Substitutions in an antibody Fv designed against an IS402-like domain protein

The target was an insertion element IS402-like domain-containing protein from Luteibacter.

Target sequence: MINDELWQQLAESLPGVPWGRKLHGKRDRAVFEVMAYLAVNGGHWFDVAPGGAGPSGLLCWRRYLAWREAGAWPELWRTLHAGLLAMGHGVAPRVPGHAVADMAPASFWASQRRSDAVAEAAG

Starting Fv, with heavy chain (HC) and light chain (LC) each numbered sequentially: VH: EVKLEESGGGLVQPGGSMKLSCVASGITLSKYFVSWVRQSPEKGLEWVAEIFPLKPDEATHYAASVKGRFTISRDDSKSSVYLQMNNLRPEDTGIYYCTTLNLALEVFDYWGQGTSLTVSS VL: DIVLTQSPASLAVSLGQRATISCRASESLDLAGEDDLNWFQQRPGQPPKLLIYAASNLYSGVPARFSGSGSGTDFSLNIHPMEEDDTAMYFCQQMNKLPYTFGGGTKLEIK

A model of the two together, with the target as the first chain:
């Protein structure tokens, strides 16, 4: 789900990764694959099993927190969301406790409600 | 300078209770994951519990050996993390360290000096 | 739980020589080309001190005579040249899965 172009855009927004990002570069791309899955399909961070399918939900949640604390998450979310839309994927409904409720800001959810209201009126 | 200082250890009988404290200076503790790690000759280093920087209701994990008996909590206004230990067993004997998780590197980088707990008749 | 098995349990090395400590994980620690295996030093009466993170990366302030290598399930800590201050216990540690686990330790001393 994270193609090379989207990954390149995401990597540009990662904190402390100008050059020599060998330590976390491939792992962070795999983290975004998990985040993309959760954003599209819903689910809790900790429902993602550790091991063969990639990084665990706990690891992904810690990366999200680290990027949020660094101030990088708003741009990362905008980039990820734009990439998902370009591939024809919508964001899962807001469900308390699901990872997407953490990842998308309150302004995103307010914008979704407004868009739904406009579509209803037009229809 | 970051400094973590544990306190509250001592001698306690099996079945008893004890509360450990970890006081931080030089960092904003509310921004850090904090863990308790204990050490004994028999089991070596053993992770015990962690508390996350977010709201308390989603923020704790425990080792299976202590779940239901130990409670980790924090008071950010006092820059402190606590470990309430109930129904203590001899196998809980050891040196207890508080340590912080460096989220960028994903390692335990700051450690206190430890506080000693002995659970014995 | 991921079990980390260290060998040897005890090692005596002459000053200036190479010390090698091994750590084997019960399952692969590889996550997308990175291995979440850390090394700690613990001198008597002191807390653990981080030396190496992610298998091979030297933590800030750690002397270059310490190095880490390995991947998957097999990892090594190397100390060359051995100095008197290196007398300590050494532990490997994984952060891949809860519970976070440590190796049983290796006691290193001057021969």
């Amino acid at each position: 789900m994270i193609n090379d172009e989207l990954w390149q855009q995401l990597a540009e927004s990662l904190p402390g990764v100008p050059w020599g990002r060998k330590l976390h570069g491939k792992r962070d791309r795999a983290v975004f694959e998990v985040m993309a899955y959760l954003a599209v399909n819903g689910g809790h961070w900790f429902d993602v099993a550790p091991g063969g399918a990639g990084p665990s939900g706990l690891l992904c949640w810690r990366r999200y927190l680290a990027w949020r604390e660094a101030g990088a998450w708003p741009e990362l979310w905008r980039t990820l969301h734009a990439g998902l839309l370009a591939m024809g994927h919508g964001v899962a409904p807001r469900v308390p406790g699901h990872a997407v409720a953490d990842m998308a800001p309150a302004s995103f959810w307010a914008s979704q409600r407004r868009s739904d209201a406009v579509a209803e009126a037009a229809g | 300078e970051v400094k973590l200082e544990e306190s509250g250890g001592g001698l306690v009988q099996p079945g008893g209770s004890m509360k450990l404290s970890c006081v931080a200076s030089g960092i904003t503790l509310s921004k850090y994951f904090v863990s308790w790690v204990r050490q004994s000759p028999e089991k070596g280093l053993e992770w015990v519990a962690e508390i996350f920087p977010l709201k308390p209701d989603e923020a704790t994990h425990y080792a299976a050996s202590v779940k239901g008996r130990f409670t980790i909590s924090r008071d950010d206004s006092k820059s402190s993390v606590y470990l309430q230990m109930n129904n203590l067993r001899p196998e809980d004997t050891g040196i207890y360290y508080c340590t912080t998780l460096n989220l960028a590197l994903e390692v335990f980088d700051y450690w206190g000096q430890g506080t000693s707990l002995t659970v014995s008749s | 739980d991921i079990v980390l098995t260290q060998s040897p349990a005890s090692l005596a090395v002459s000053l200036g020589q190479r010390a090698t400590i091994s750590c084997r994980a019960s399952e692969s620690l590889d996550l997308a080309g990175e291995d979440d295996l850390n090394w700690f030093q613990q001198r008597p009466g002191q807390p653990p001190k981080l030396l190496i993170y992610a298998a091979s990366n030297l933590y800030s302030g750690v002397p270059a005579r310490f190095s880490g290598s390995g991947s998957g399930t097999d990892f090594s800590l190397n100390i060359h040249p051995m100095e008197e201050d290196d007398t300590a216990m050494y532990f490997c540690q994984q952060m891949n899965k809860l519970p976070y686990t440590f190796g049983g330790g290796t006691k290193l001393e001057i021969k």

All structures and binding effects described here came from computation, not from experiment.

Trial 1. LC L31F and LC L98F together made predicted binding much weaker than that of the starting design, the first parent. LC L31, in CDR-L1, had rested against target R27, and LC L98, in CDR-L3, against target L58. With the phenylalanines, the Fv could not be placed reliably on the target. A rigid ring may have been too bulky at either site, but the effects could not be separated.

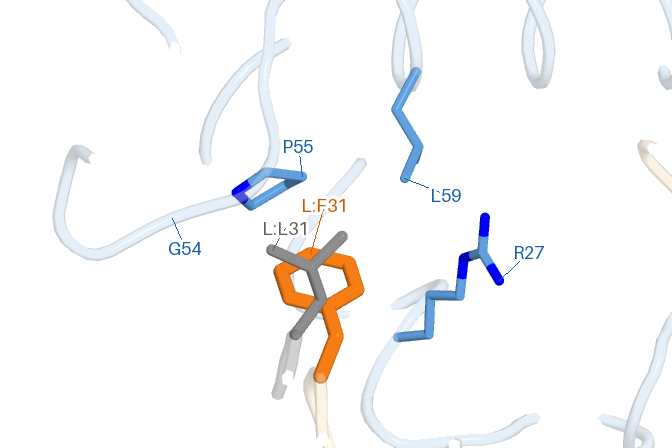
LC L31F with target R27, G54, P55 and L59; in the close-ups, the old side chain is gray, the new one orange and the target's residues blue. Each close-up shows one of several predicted models, with close polar atoms joined by dashes; a bond that most other predictions lack is treated as absent in the text.

Trial 2. The predicted effect of HC L103F with LC N57D was strongly negative. HC L103, in CDR-H3, had packed against target A66 and formed a backbone hydrogen bond to target R63, while LC N57, in CDR-L2, only grazed target L23. The variant's binding geometry was uncertain. Leucine's closer involvement made it the likelier source of the loss, although the new aspartate could also have contributed.

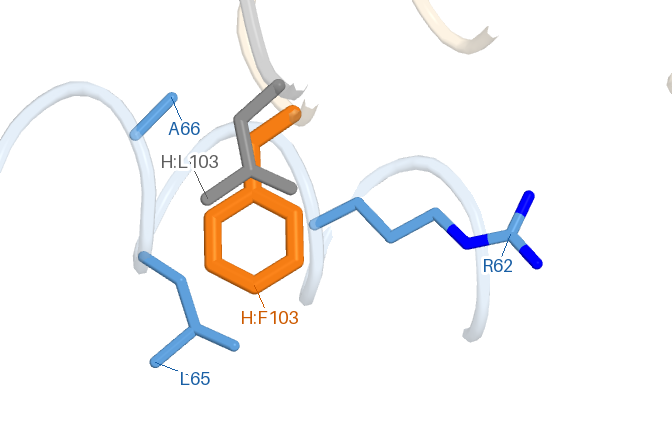
HC L103F with target R62, L65 and A66.

Trial 3. Combining HC L103F with HC E106Q gave a design expected to be a weaker binder. In the parent, HC E106 of CDR-H3 formed salt bridges with target R27 and R63. Glutamine keeps glutamate's shape but lacks the charge that attracts arginine. No dependable model of the complex emerged, and the lost charge could not be distinguished from the added bulk at HC 103.

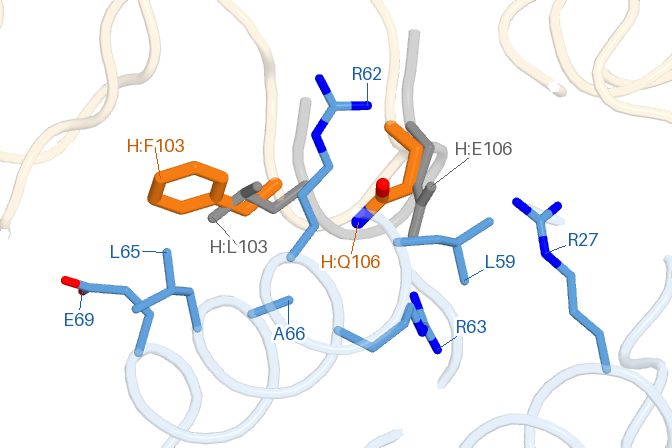
HC L103F and HC E106Q with target R27, R62, R63, L65 and A66.

Trial 4. With HC E106R and LC L31I, predicted binding was far weaker. Arginine brought a positive charge to the position that had paired with target R27 and R63, making repulsion a plausible cause. Isoleucine also moved a branch closer to the backbone where LC L31 had met target R27. Neither explanation could be checked, because the arrangement of the complex was unresolved.

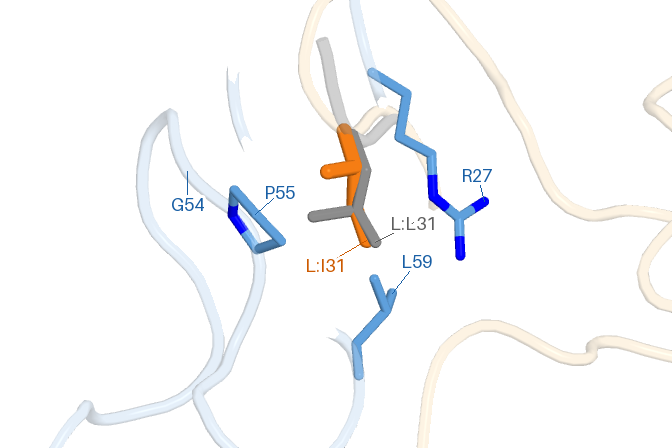
LC L31I with target R27, G54, P55 and L59.

Trial 5. HC L105R paired with LC E34L had a large negative predicted effect. HC L105, in CDR-H3, had merely brushed target H24. LC E34, in CDR-L1, had packed against target H24 and R27, hydrogen-bonding to the histidine and forming a salt bridge with the arginine. The variant had no trustworthy docked structure. Removing an acid while adding a base probably suited this positively charged surface poorly.

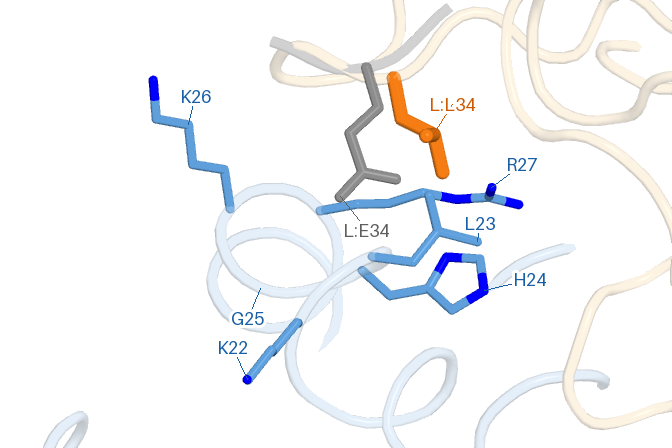
LC E34L with target K22, H24, K26 and R27.

Trial 6. HC L54E made predicted binding much stronger. The leucine, in CDR-H2, had packed against target W61 and L65. Glutamate kept the W61 contact and formed a salt bridge with target R68, suggesting that its carbon stem could lie against the ring while its charged tip reached the arginine. Elsewhere, HC K31 paired with target E69 and HC K55 packed against target F46 and W61, while LC K97 and LC L98 lost their contacts with target P50 and L58. The variant became the parent.

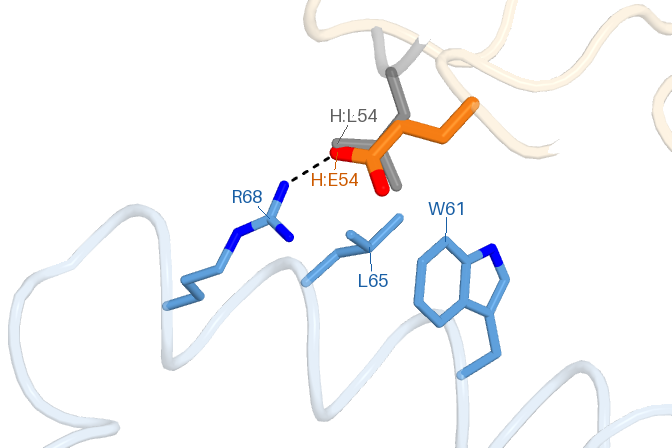
HC L54E with target W61, L65 and R68.

Trial 7. The design carrying LC A32L and LC D35N, both in CDR-L1, was expected to be a stronger binder. Leucine touched target K26 and R27 as alanine had, perhaps covering more of their long hydrocarbon stems. LC 35 made no persistent target contact with either side chain. The neighboring LC G33 and LC E34 gained contacts with target K22, HC E106 exchanged target R27 for R62, and HC K55 left target F46. Neither substitution could be credited alone, and both passed into the new parent.

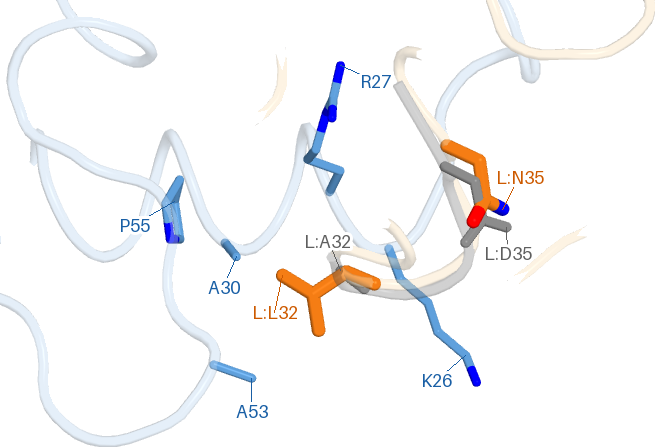
LC A32L and LC D35N with target K26, R27, A30 and P55.

Trial 8. LC E34N with LC A54R left predicted binding about the same. Asparagine still touched target R27 but lost glutamate's salt bridges to target R21 and R27 and its packing against target K22. In CDR-L2, an alanine that had skimmed target R21 became an arginine near the like charge of target R27. HC E106 switched from target R62 back to R27, possibly compensating in part, but the contacts did not explain why these changes were tolerated. The parent was retained.

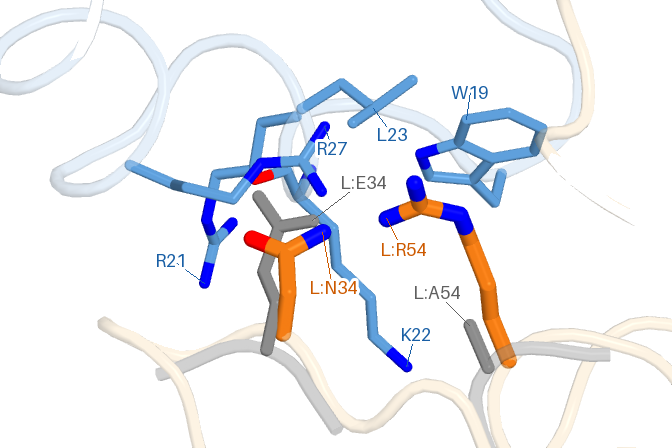
LC E34N and LC A54R with target R21, K22 and R27.

Trial 9. The predicted effect of LC L32F with LC Y53E was negative. Phenylalanine kept the contacts with target K26 and R27 and also reached target A30, G54 and P55. At framework position LC 53, glutamate formed a salt bridge with target R21, which tyrosine had hardly touched. However, LC G33 and LC E34 lost hold of target K22, and HC A104 left target W19. The local gains may have come at the expense of the surrounding fit, and the pair was not kept.

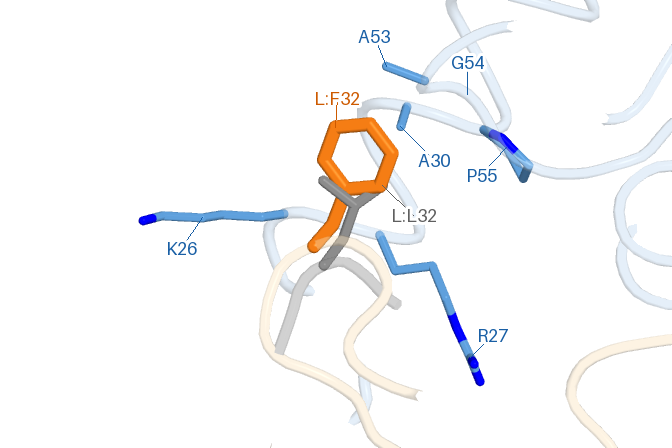
LC L32F with target K26, R27, A30, G54 and P55.

Trial 10. HC K55L and HC L101P produced a design expected to be a much weaker binder. Leucine in CDR-H2 preserved lysine's packing against target W61 but could not replace its salt bridge to target D102. Proline lost the faint contact of HC L101 with target R62 and, by restricting the backbone, may have distorted CDR-H3. Either change could have outweighed the new packing of HC L103 against target E69 and LC L98 against target L58.

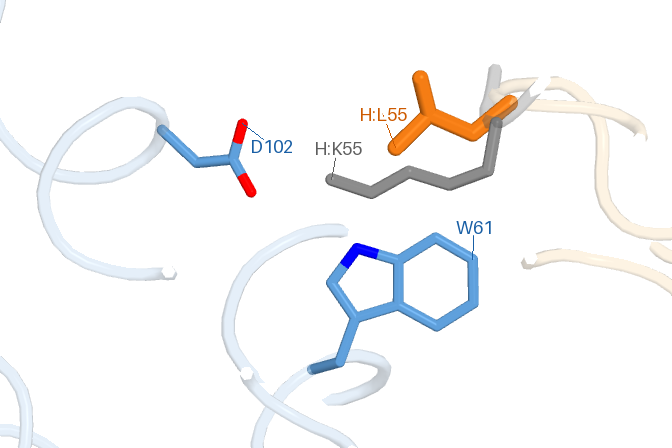
HC K55L with target W61 and D102.

Trial 11. LC D36N had an essentially neutral predicted effect. The aspartate, in CDR-L1, had formed salt bridges with target R21 and R27, whereas asparagine made no lasting contact. HC E106 again moved from target R62 to R27, and the backbone hydrogen bonds of HC A104 to target R63 and LC G33 to target K22 disappeared. Other acids nearby may have made this charge dispensable. The parent stayed as it was.

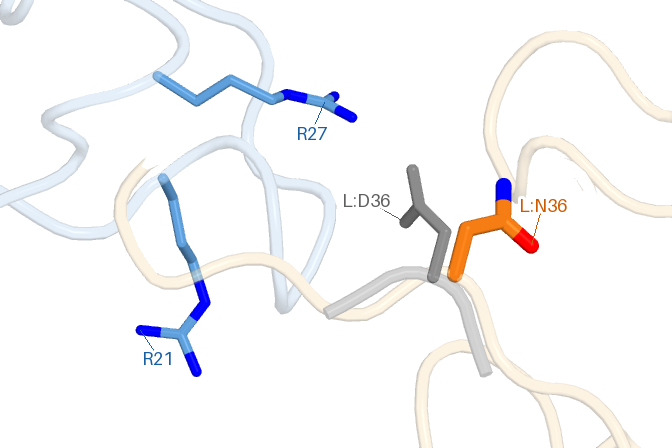
LC D36N with target R21 and R27.

Trial 12. Predicted binding was little changed by HC F52N and HC E58L, both in CDR-H2. Phenylalanine had packed against target F46, L58 and W61, of which asparagine touched only W61. Leucine met target F46 as glutamate had. A more hydrophobic neighbor for that ring may have offset the lost packing, or the phenylalanine may have contributed little. Neither substitution was carried forward.

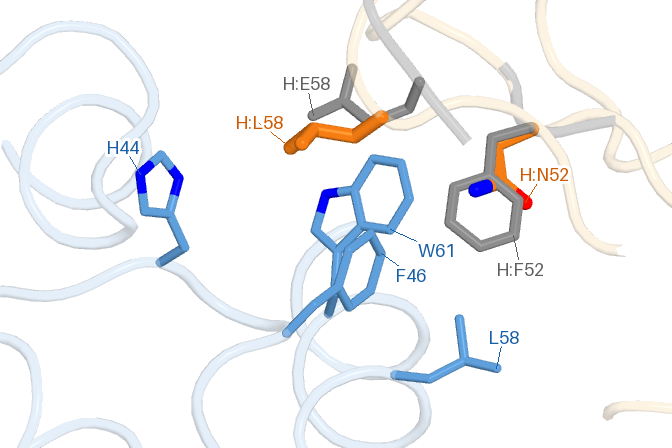
HC F52N and HC E58L with target F46, L58 and W61.

Trial 13. LC L31R weakened predicted binding. Leucine had packed against target R27 and P55, but arginine touched target A53 instead. HC A104 also lost its contacts with target W19 and R63, and LC G33 its hydrogen bond to target K22. The site appeared to suit an uncharged side chain of leucine's shape, consistent with the losses in the paired trials containing phenylalanine or isoleucine there.

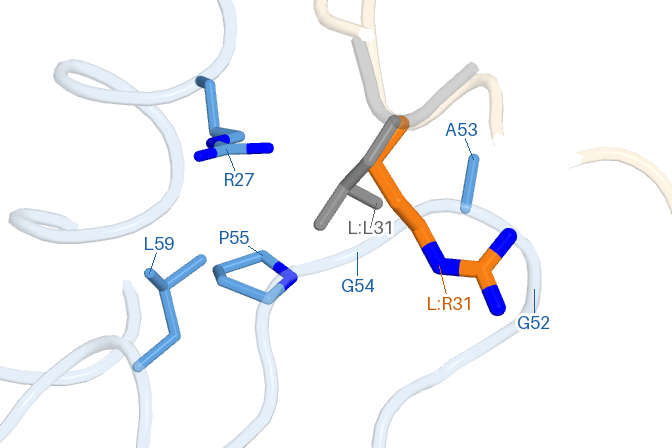
LC L31R with target R27, A53 and P55.

Trial 14. For HC L103A with HC E106R, the predicted effect was strongly negative. In this parent, HC L103 lay against target L65 and A66, and HC E106 formed salt bridges with target R62 and R63. The variant's position on the target was poorly defined. Alanine probably left a gap and arginine probably met repulsion, though neither was tested alone.

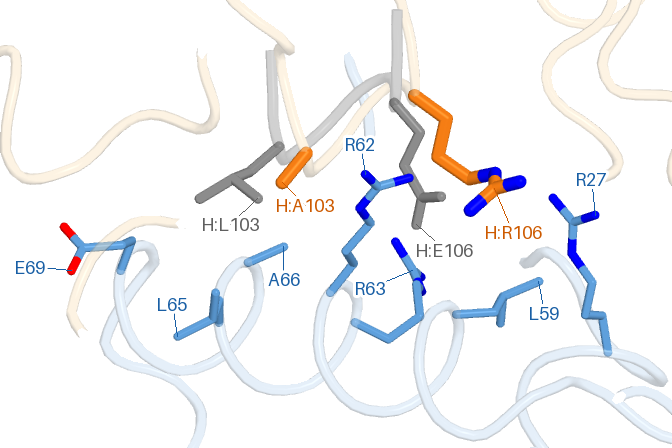
HC E106R and HC L103A with target R62, R63, L65 and A66.

Trial 15. HC F52P with LC A54F gave stronger predicted binding. Proline kept the contact with target W61 but gave up target F46 and L58, while HC E54 gained packing against target L65 and HC K55 against target F46. The new LC phenylalanine packed against target R21 and R27, where alanine had scarcely reached R21. Aromatic rings can interact favorably with arginine, and proline may have steadied CDR-H2, but their shares were unknown. The pair was kept despite losing the same hydrogen bonds and target R62 salt bridge as in trial 11.

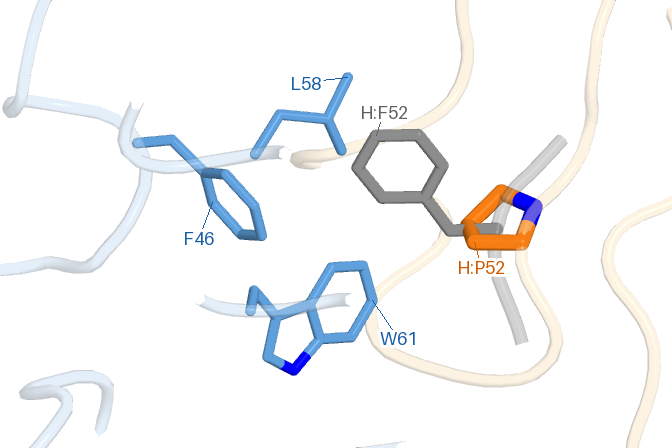
HC F52P with target F46, L58 and W61.

The best design overall carried HC F52P, HC L54E, LC A32L, LC D35N and LC A54F. Its interface was modelled with confidence, and it was expected to be a much stronger binder than the starting Fv.

Final sequence: VH: EVKLEESGGGLVQPGGSMKLSCVASGITLSKYFVSWVRQSPEKGLEWVAEIPPEKPDEATHYAASVKGRFTISRDDSKSSVYLQMNNLRPEDTGIYYCTTLNLALEVFDYWGQGTSLTVSS VL: DIVLTQSPASLAVSLGQRATISCRASESLDLLGENDLNWFQQRPGQPPKLLIYFASNLYSGVPARFSGSGSGTDFSLNIHPMEEDDTAMYFCQQMNKLPYTFGGGTKLEIK

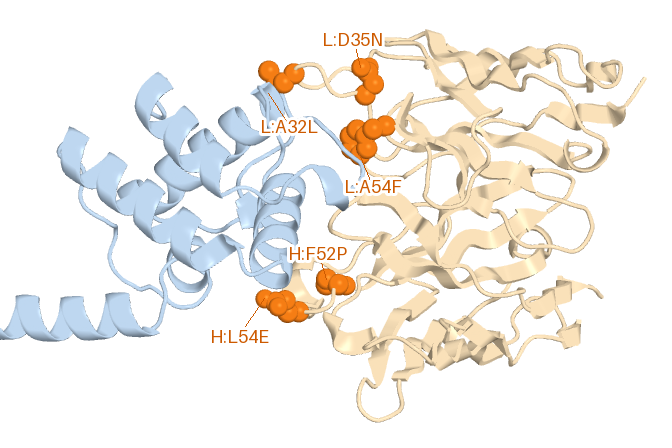
The final complex, with the target pale blue, the Fv pale orange and side chains that differ from the start as orange spheres.

Around target F46, W61 and L65, the predictions favored hydrophobic packing bordered by complementary charges. HC F33 and HC P52 lay against target W61, HC L103 met target L65 and A66, and HC K31 and HC K55 paired with target E69 and D102. The clearest preference was for glutamate at HC 54, within reach of target R68.

Around target R21, R27 and R63, they favored an acid at HC 106, leucines at LC 31 and LC 32, and an aromatic ring at LC 54, although only LC 31 was varied alone. The charge at LC 36 and the ring at HC 52 appeared dispensable. The predictions argued against arginine at LC 31 and, on the evidence of paired substitutions, against arginine at HC 105 or HC 106, resizing HC L103, enlarging LC L32, or combining loss of the HC K55 charge with proline at HC 101.